# Designing a minibinder against a Moritella glycine cleavage repressor

A methionine sits on a strand of the glycine cleavage system transcriptional repressor from Moritella, its flexible, greasy side chain within reach of a binder. The starting design, a 73-residue minibinder, surrounded it with a strand and a helix.

Target sequence: MTQNLVITALGSNSPGIVHKLIGHVSNCGCNIVDSRLAIFGNEFTLIMLLSGEWNAIIQLESSLPIKSQELDLITMMKRTERHEPISYDHTIEVEVTIPDATGIIEKFTLFFTNNNLNLAGLRSEILTAADNSDILKAHFTLNTTSDCDLAVLKSELSGLCTILNAEYHFTVDNKVITA

Starting design: SSSSGFIYELKVKLPDEDGDEDEFSVYFSSKEKMEKFKKNLKEVKKSGLRNSFFIAHFALMKIFGLSEFFASF

Structure prediction before any mutation:
Amino acid sequence: MTQNLVITALGSNSPGIVHKLIGHVSNCGCNIVDSRLAIFGNEFTLIMLLSGEWNAIIQLESSLPIKSQELDLITMMKRTERHEPISYDHTIEVEVTIPDATGIIEKFTLFFTNNNLNLAGLRSEILTAADNSDILKAHFTLNTTSDCDLAVLKSELSGLCTILNAEYHFTVDNKVITA
Amino acid sequence: SSSSGFIYELKVKLPDEDGDEDEFSVYFSSKEKMEKFKKNLKEVKKSGLRNSFFIAHFALMKIFGLSEFFASF
Repeated sequence: MTQNLVITALGSNSPGIVHKLIGHVSNCGCNIVDSRLAIFGNEFTLIMLLSGEWNAIIQLESSLPIKSQELDLITMMKRTERHEPISYDHTIEVEVTIPDATGIIEKFTLFFTNNNLNLAGLRSEILTAADNSDILKAHFTLNTTSDCDLAVLKSELSGLCTILNAEYHFTVDNKVITA
Repeated sequence: SSSSGFIYELKVKLPDEDGDEDEFSVYFSSKEKMEKFKKNLKEVKKSGLRNSFFIAHFALMKIFGLSEFFASF
């Protein structure tokens, strides 16, 4: 019977580190069903959804801790189920531009969580302006499965952005996302 | 398994959004990073985040001072 495992790996980004990790996963007999890689500064994170026969998953679970030590990585593993296709009512994209400060992204993710939005994507970058001030640009992709009042949501987001002295763009894409 | 103690294992149980319990196995190359994760996990649990994977992942990223970024999956 096919088993599923989600793995997160974090550590210093060095040449070939991702290849070594993926190679180890493949050598255990696991297939990579889905993966996400993010590089930030001198670090990276790689998240993988894996599938395999019971023996392949056990081989990986037993061997990954040693490989992690060898590569100087933190790894996290969770037994899971392959995700089902998800149908959402709305896809919402929010882009914010704001003077960089500690905790900014957390304030927005808390706002989205409190409004029952599913965070489907996040990317951000710091831009240095001509006066050497730092500007955070963040792009949030959000989904909802409910009758969300988009006008109320936008009004509340506008209020948050005013408090934070942030510029924002709010767009709604009514595409249904299925896997 | 090795008797050397160079691999630090932590099993973490967190409620998911539906109230079911998720269990994570986390492996560290140093005790210092494991202890910092444990401290960060307590802090992140108070943040209002409800997704167990996000809570754990965010606590890991805080080890590297990266609390302002996390990847989607």

That methionine is the target's Met76. In each round, a script made changes to the template, meaning the best design so far. All structures and effects here were computed, and none was confirmed by experiment.

## The paired strand and the helix beside it

In round 1, Phe24Asp + Phe28His was predicted to be strongly deleterious. The binder's Phe24 had covered the target's Met76 and Lys78, while Phe28 lay against its Ile74. The variant could not be placed reliably, perhaps because polar side chains served these greasy contacts poorly.

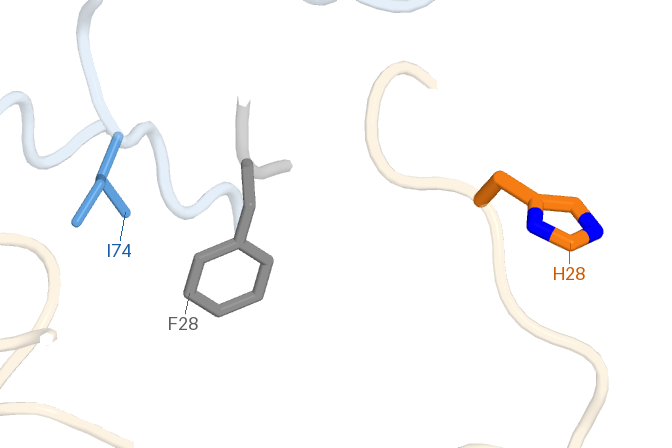
Phe28His near the target's Ile74, overlaid on the earlier pose, with the old side chain gray, the new one orange and target residues blue. Here and below, any dashes link polar atoms that lie close in one sampled model; only those that persist from model to model count as bonds in the text.

Round 2 brought His57Asn + Ser72Ala, which was predicted to bind more tightly and became the template. His57 had rested on the target's Thr45 and Ile47, whereas the smaller Asn57 hydrogen-bonded to its Thr8. Ala72 made no lasting contact, but neighboring Ala71 gained a backbone hydrogen bond to the target's Ala120. Either change could have helped.

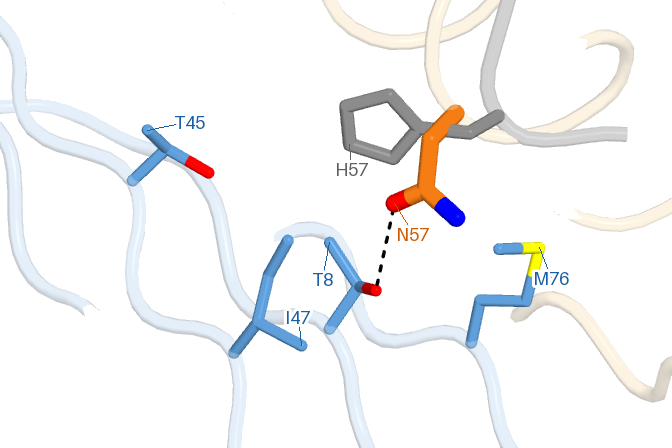
His57Asn with the target's Thr8, Thr45, Ile47 and Met76.

Leu60Val + Lys62Met, in round 3, was expected to be a much weaker binder. Val60 kept the target's Leu10 and Met76 and added Ile74, while Met62 lost lysine's faint contact with its Glu106. The binder's Phe24 also left Met76, so the shorter, branched valine may have disturbed the surrounding fit.

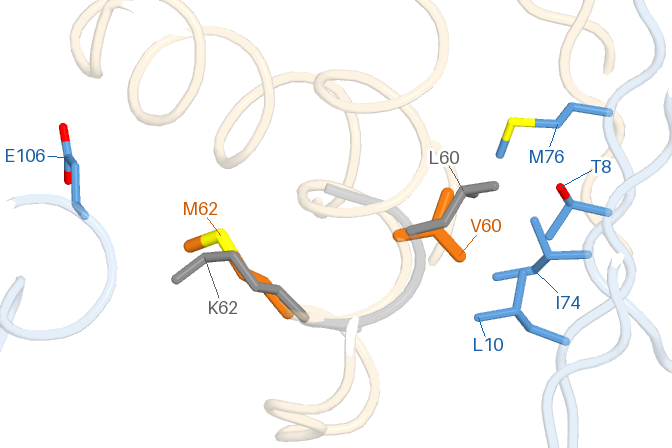
Leu60Val + Lys62Met near the target's Leu10, Ile74, Met76 and Glu106.

Round 4 added two hydroxyls through Phe28Tyr + Phe64Tyr and was predicted to be deleterious. Both rings kept their partners, including the target's Ile74, although the binder's loop lost contacts with the target's Phe40, Arg123 and Ser124. Burying a hydroxyl may have been costly, but the contacts did not settle this.

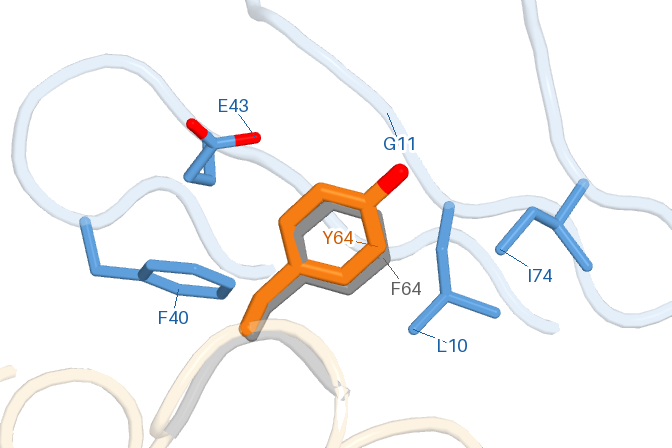
Phe64Tyr among the target's Leu10, Gly11, Phe40, Glu43 and Ile74.

## The C-terminal loop and the methionine patch

Ser67Glu + Ala71Ile was predicted to be neutral in round 5, and the template stayed. Glu67 gave up serine's hydrogen bond to the target's Ser124, and Ile71 traded the bond to its Ala120 for contact with Arg36. This loop seemed able to settle in more than one way.

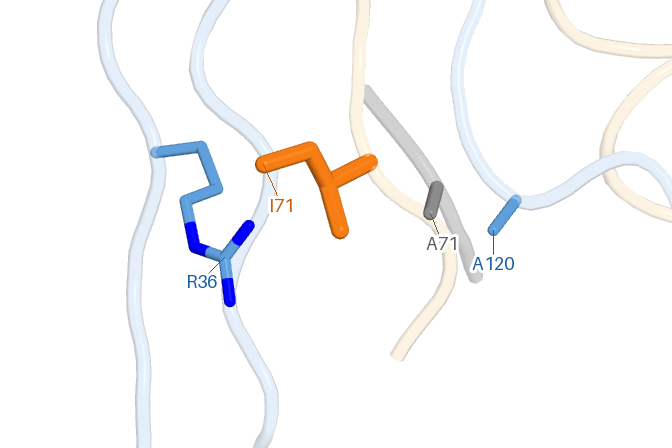
Ala71Ile near the target's Arg36 and Ala120, with the old binder overlaid on the new pose.

In round 6, Phe24Asp + Ala56Gly was predicted to bind far more weakly. Both original side chains had touched the target's Met76, and no dependable pose emerged without them. Asp24 had now featured in two large losses, though never alone, and glycine could also have loosened the helix.

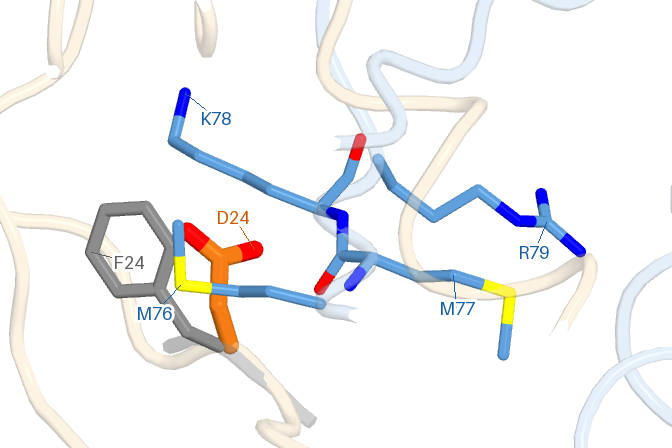
Phe24Asp near the target's Met76, Met77 and Lys78, overlaid on the earlier pose.

Round 7's Ser67Pro + Phe70Leu was predicted to be beneficial and was carried forward. Ser67's bond to the target's Ser124 vanished, as did Phe70's contacts with its Arg36, Leu37 and Ala38, and neither replacement found a steady partner. Proline may have stiffened the loop, but the contacts left the gain unexplained.

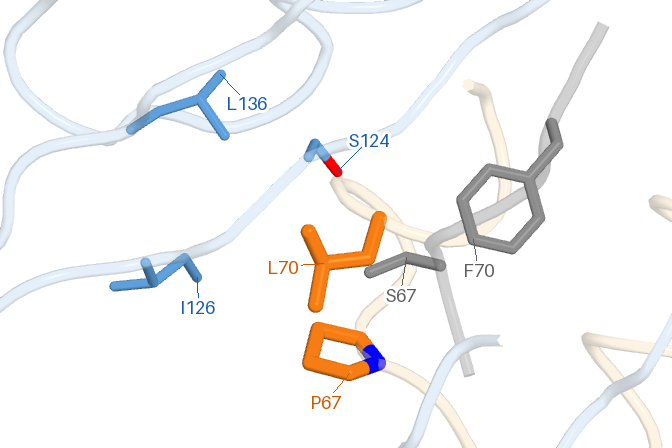
Ser67Pro + Phe70Leu near the target's Ser124 and Ile126, with the old binder overlaid on the new pose.

Tyr27Phe + Glu68Leu came out neutral in the prediction for round 8 and was not kept. Phe27 preserved tyrosine's contacts with the target's Pro65, Thr75 and Met77, suggesting the hydroxyl was dispensable. Unlike the unengaged glutamate, Leu68 reached the target's Ile105 and Leu122 and formed backbone hydrogen bonds with Ser124, without a net benefit.

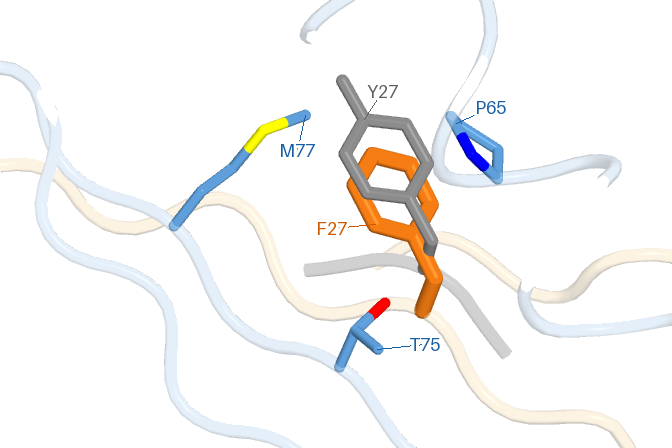
Tyr27Phe with the target's Pro65, Thr75 and Met77.

## Across the binder's helices and loops

Round 9, Ser47Glu + Phe54Trp, was expected to give a weaker binder. Ser47 had only grazed the target's Glu106, while Glu47 reached its Thr109 and Leu110. Position 54 moved from the target's Leu119 to Ile47, which the binder's Phe53 lost. The larger ring may have crowded its neighbor.

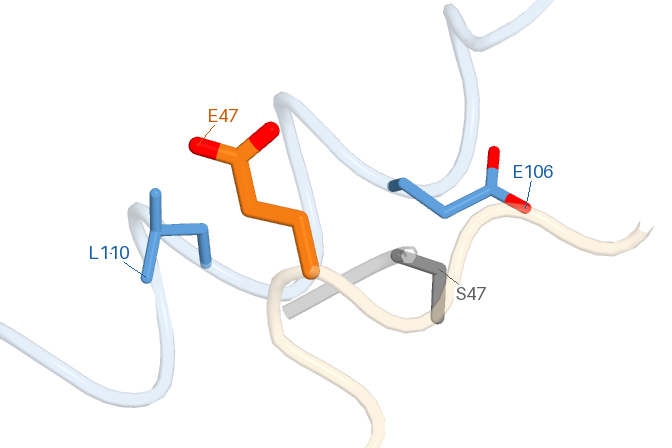
Ser47Glu near the target's Glu106 and Leu110.

For Ser2Pro + Phe64Leu in round 10, the predicted effect was neutral, so the template stood. Position 2 had no steady contact either way. Leu64 held the target's Leu10 and Gly11 while releasing Glu43 and Ile74, suggesting that a smaller hydrophobic side chain sufficed.

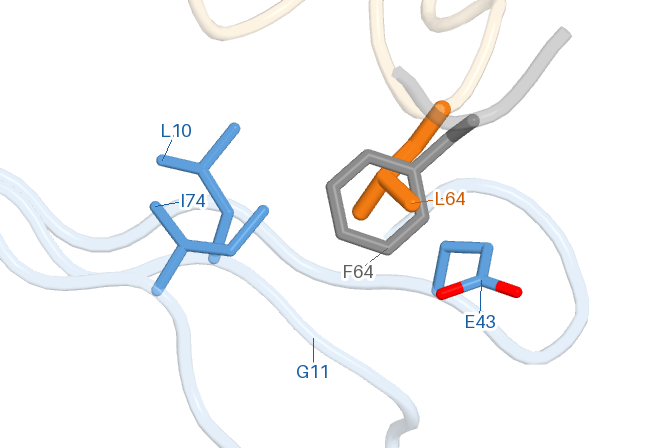
Phe64Leu with the target's Leu10, Gly11, Glu43 and Ile74.

Round 11 paired Phe54Lys + Leu60Met and was predicted to be severely deleterious. Lys54 replaced nonpolar contact with the target's Leu119 by hydrogen bonds to Asn118 and the Leu119 backbone. Met60 added the target's Thr8 and Ile74 to leucine's partners. However, the binder's Ser25 lost its backbone bond to the target's Met77, hinting that the new contacts came at the expense of strand pairing.

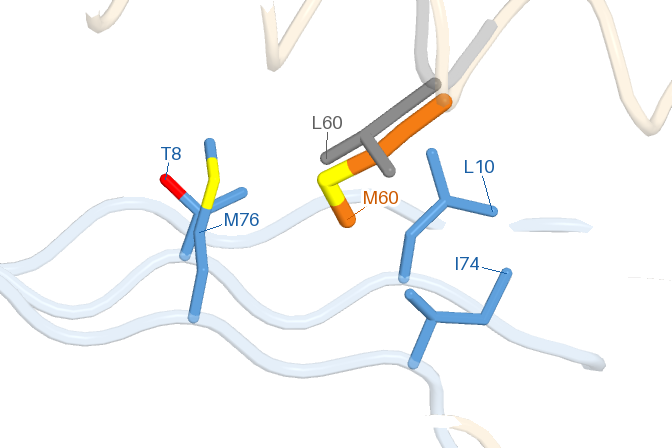
Leu60Met among the target's Thr8, Leu10, Ile74 and Met76.

In round 12, Ser4Asn + Glu68Lys was predicted to be neutral and was set aside. Asn4 lost serine's fleeting contact with the target's Gln69, and Lys68 merely brushed its Ile105. With so little contact, the charge reversal apparently mattered little.

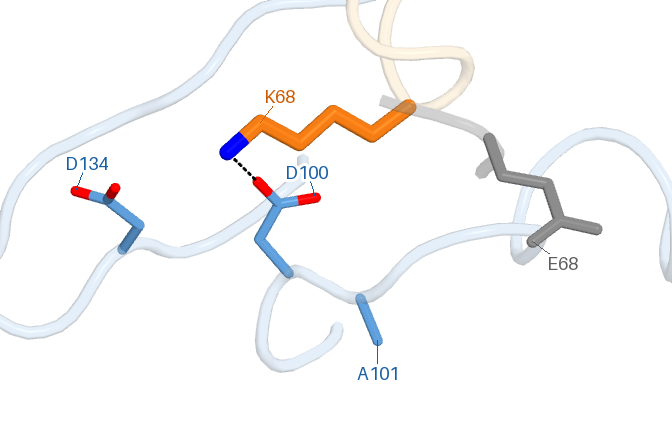
Glu68Lys with the target's Asp100, Ala101 and Asp134, with the old binder overlaid on the new pose.

Leu49Thr + Ile63Val, round 13, was predicted to bind more weakly. Thr49 lost leucine's contact with the target's Thr109, while Val63 still touched its Ile74. Both changes removed hydrophobic bulk, a plausible cost.

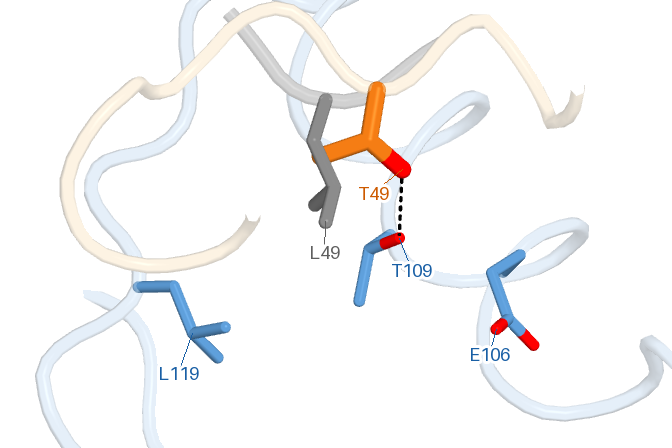
Leu49Thr near the target's Glu106, Thr109 and Leu119.

## The strand's flanks and the central helix

With Ile7Gly + Val26Lys, round 14 was expected to yield a far weaker binder. Ile7 had nestled against the target's Pro65, Ile66 and Gln69, and Val26 against its Met76. The variant's position was uncertain, plausibly because one hydrophobic side chain was gone and the other had become charged.

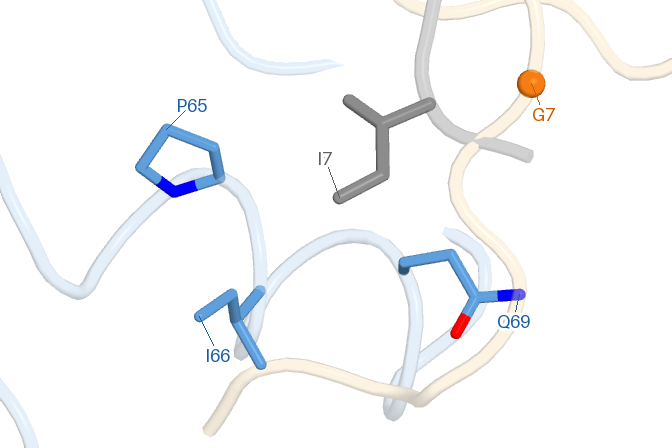
Ile7Gly near the target's Pro65, Ile66 and Gln69, overlaid on the earlier pose.

Phe54Val + Ala56Ser was predicted to be highly deleterious in round 15. The original residues had touched the target's Leu119 and Met76, respectively, and the variant had no trustworthy pose. Valine may have been too short to replace the ring, or serine too polar beside methionine.

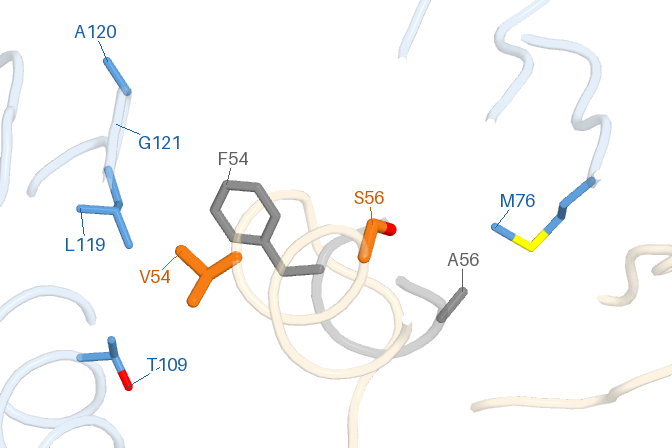
Phe54Val + Ala56Ser near the target's Met76, Leu119 and Ala120.

## The loops at either end

Round 16's Leu66Ile + Glu68Ile was expected to be a stronger binder and became the template. Ile66 kept the target's Phe40 and added Glu43. Where glutamate had been idle, Ile68 lay against the target's Leu122 and formed backbone hydrogen bonds with Ser124. Leu68 had made those contacts without a gain, so the benefit may have come from position 66 or from isoleucine's preference for an extended backbone.

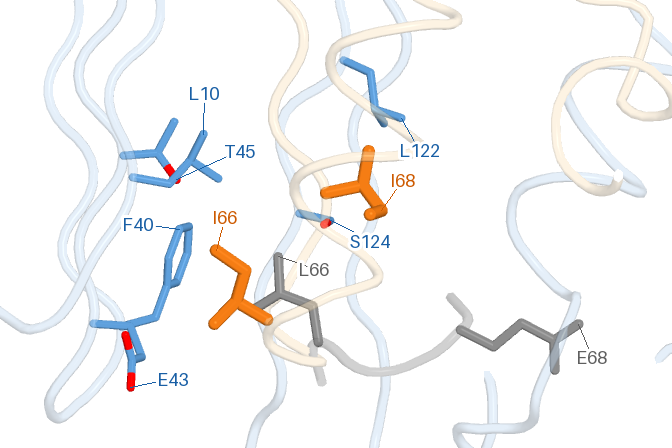
Leu66Ile + Glu68Ile near the target's Phe40, Glu43, Leu122 and Ser124, with the old binder overlaid on the new pose.

In round 17, Phe58Val + Leu70Pro was predicted to bind much more weakly. Val58 lost the ring's contacts with the target's Ile105 and Glu106. Leu70 had by now formed a backbone hydrogen bond with the target's Leu122, and proline, which lacks an amide hydrogen, did not keep it. Both losses could have contributed.

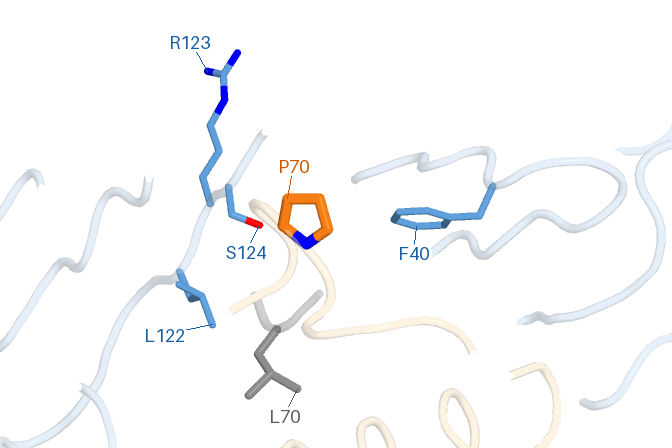
Leu70Pro near the target's Leu122, Arg123 and Ser124, with the old binder overlaid on the new pose.

Round 18 tried Ile7Pro + Lys33Glu, predicted to be strongly deleterious. Pro7 lost contact with the target's Pro65, Ile66 and Gln69, while Glu33 still touched its Ile74. The emptied patch echoed round 14, although a negative charge near the target's Asp72 might also have hurt.

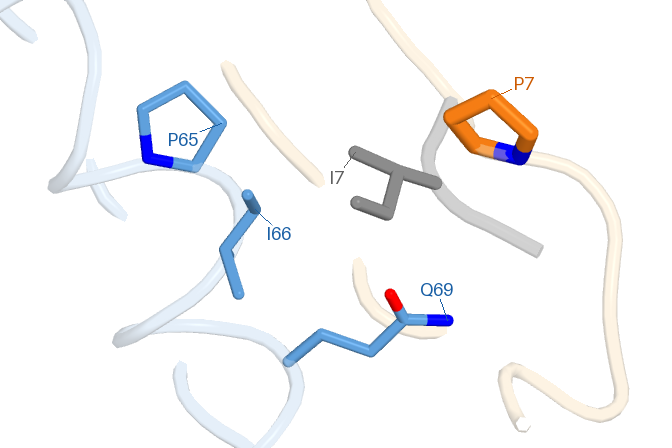
Ile7Pro near the target's Pro65, Ile66 and Gln69.

## What this target wants

The best design came from round 16 and carried His57Asn + Leu66Ile + Ser67Pro + Glu68Ile + Phe70Leu + Ser72Ala. It was predicted to bind far more tightly than the start, with a confidently modelled interface.

Final design: SSSSGFIYELKVKLPDEDGDEDEFSVYFSSKEKMEKFKKNLKEVKKSGLRNSFFIANFALMKIFGIPIFLAAF

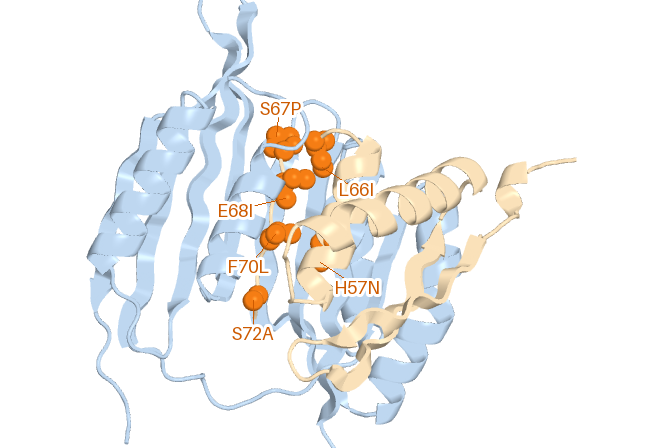
The final complex, with the target pale blue, the binder pale orange and side chains that differ from the start as orange spheres.

Because changes came in pairs, lessons about single positions remain inferences. The predictions favor backbone pairing in two places: binder residues 25 and 27 with the target's Met77 and Thr75, and binder residues 68 and 70 with its Ser124 and Leu122. They also favor nonpolar cover for the target's Met76, supplied by Phe24, Val26, Phe53, Ala56 and Leu60.

Elsewhere on the binder, the favored designs had Ile7 against the target's Pro65 and Ile66, phenylalanines at 28, 54 and 58, Leu49 beside the target's Thr109, and a small polar Asn57 bonded to its Thr8. Position 64 accepted phenylalanine or leucine, and the best loop combined Ile66, Pro67, Ile68 and Leu70.

The predictions argue against charged or polar side chains around the target's Met76, reshaping the binder's Phe54 or Leu60, glycine or proline at position 7, and proline where the backbone must donate a hydrogen bond.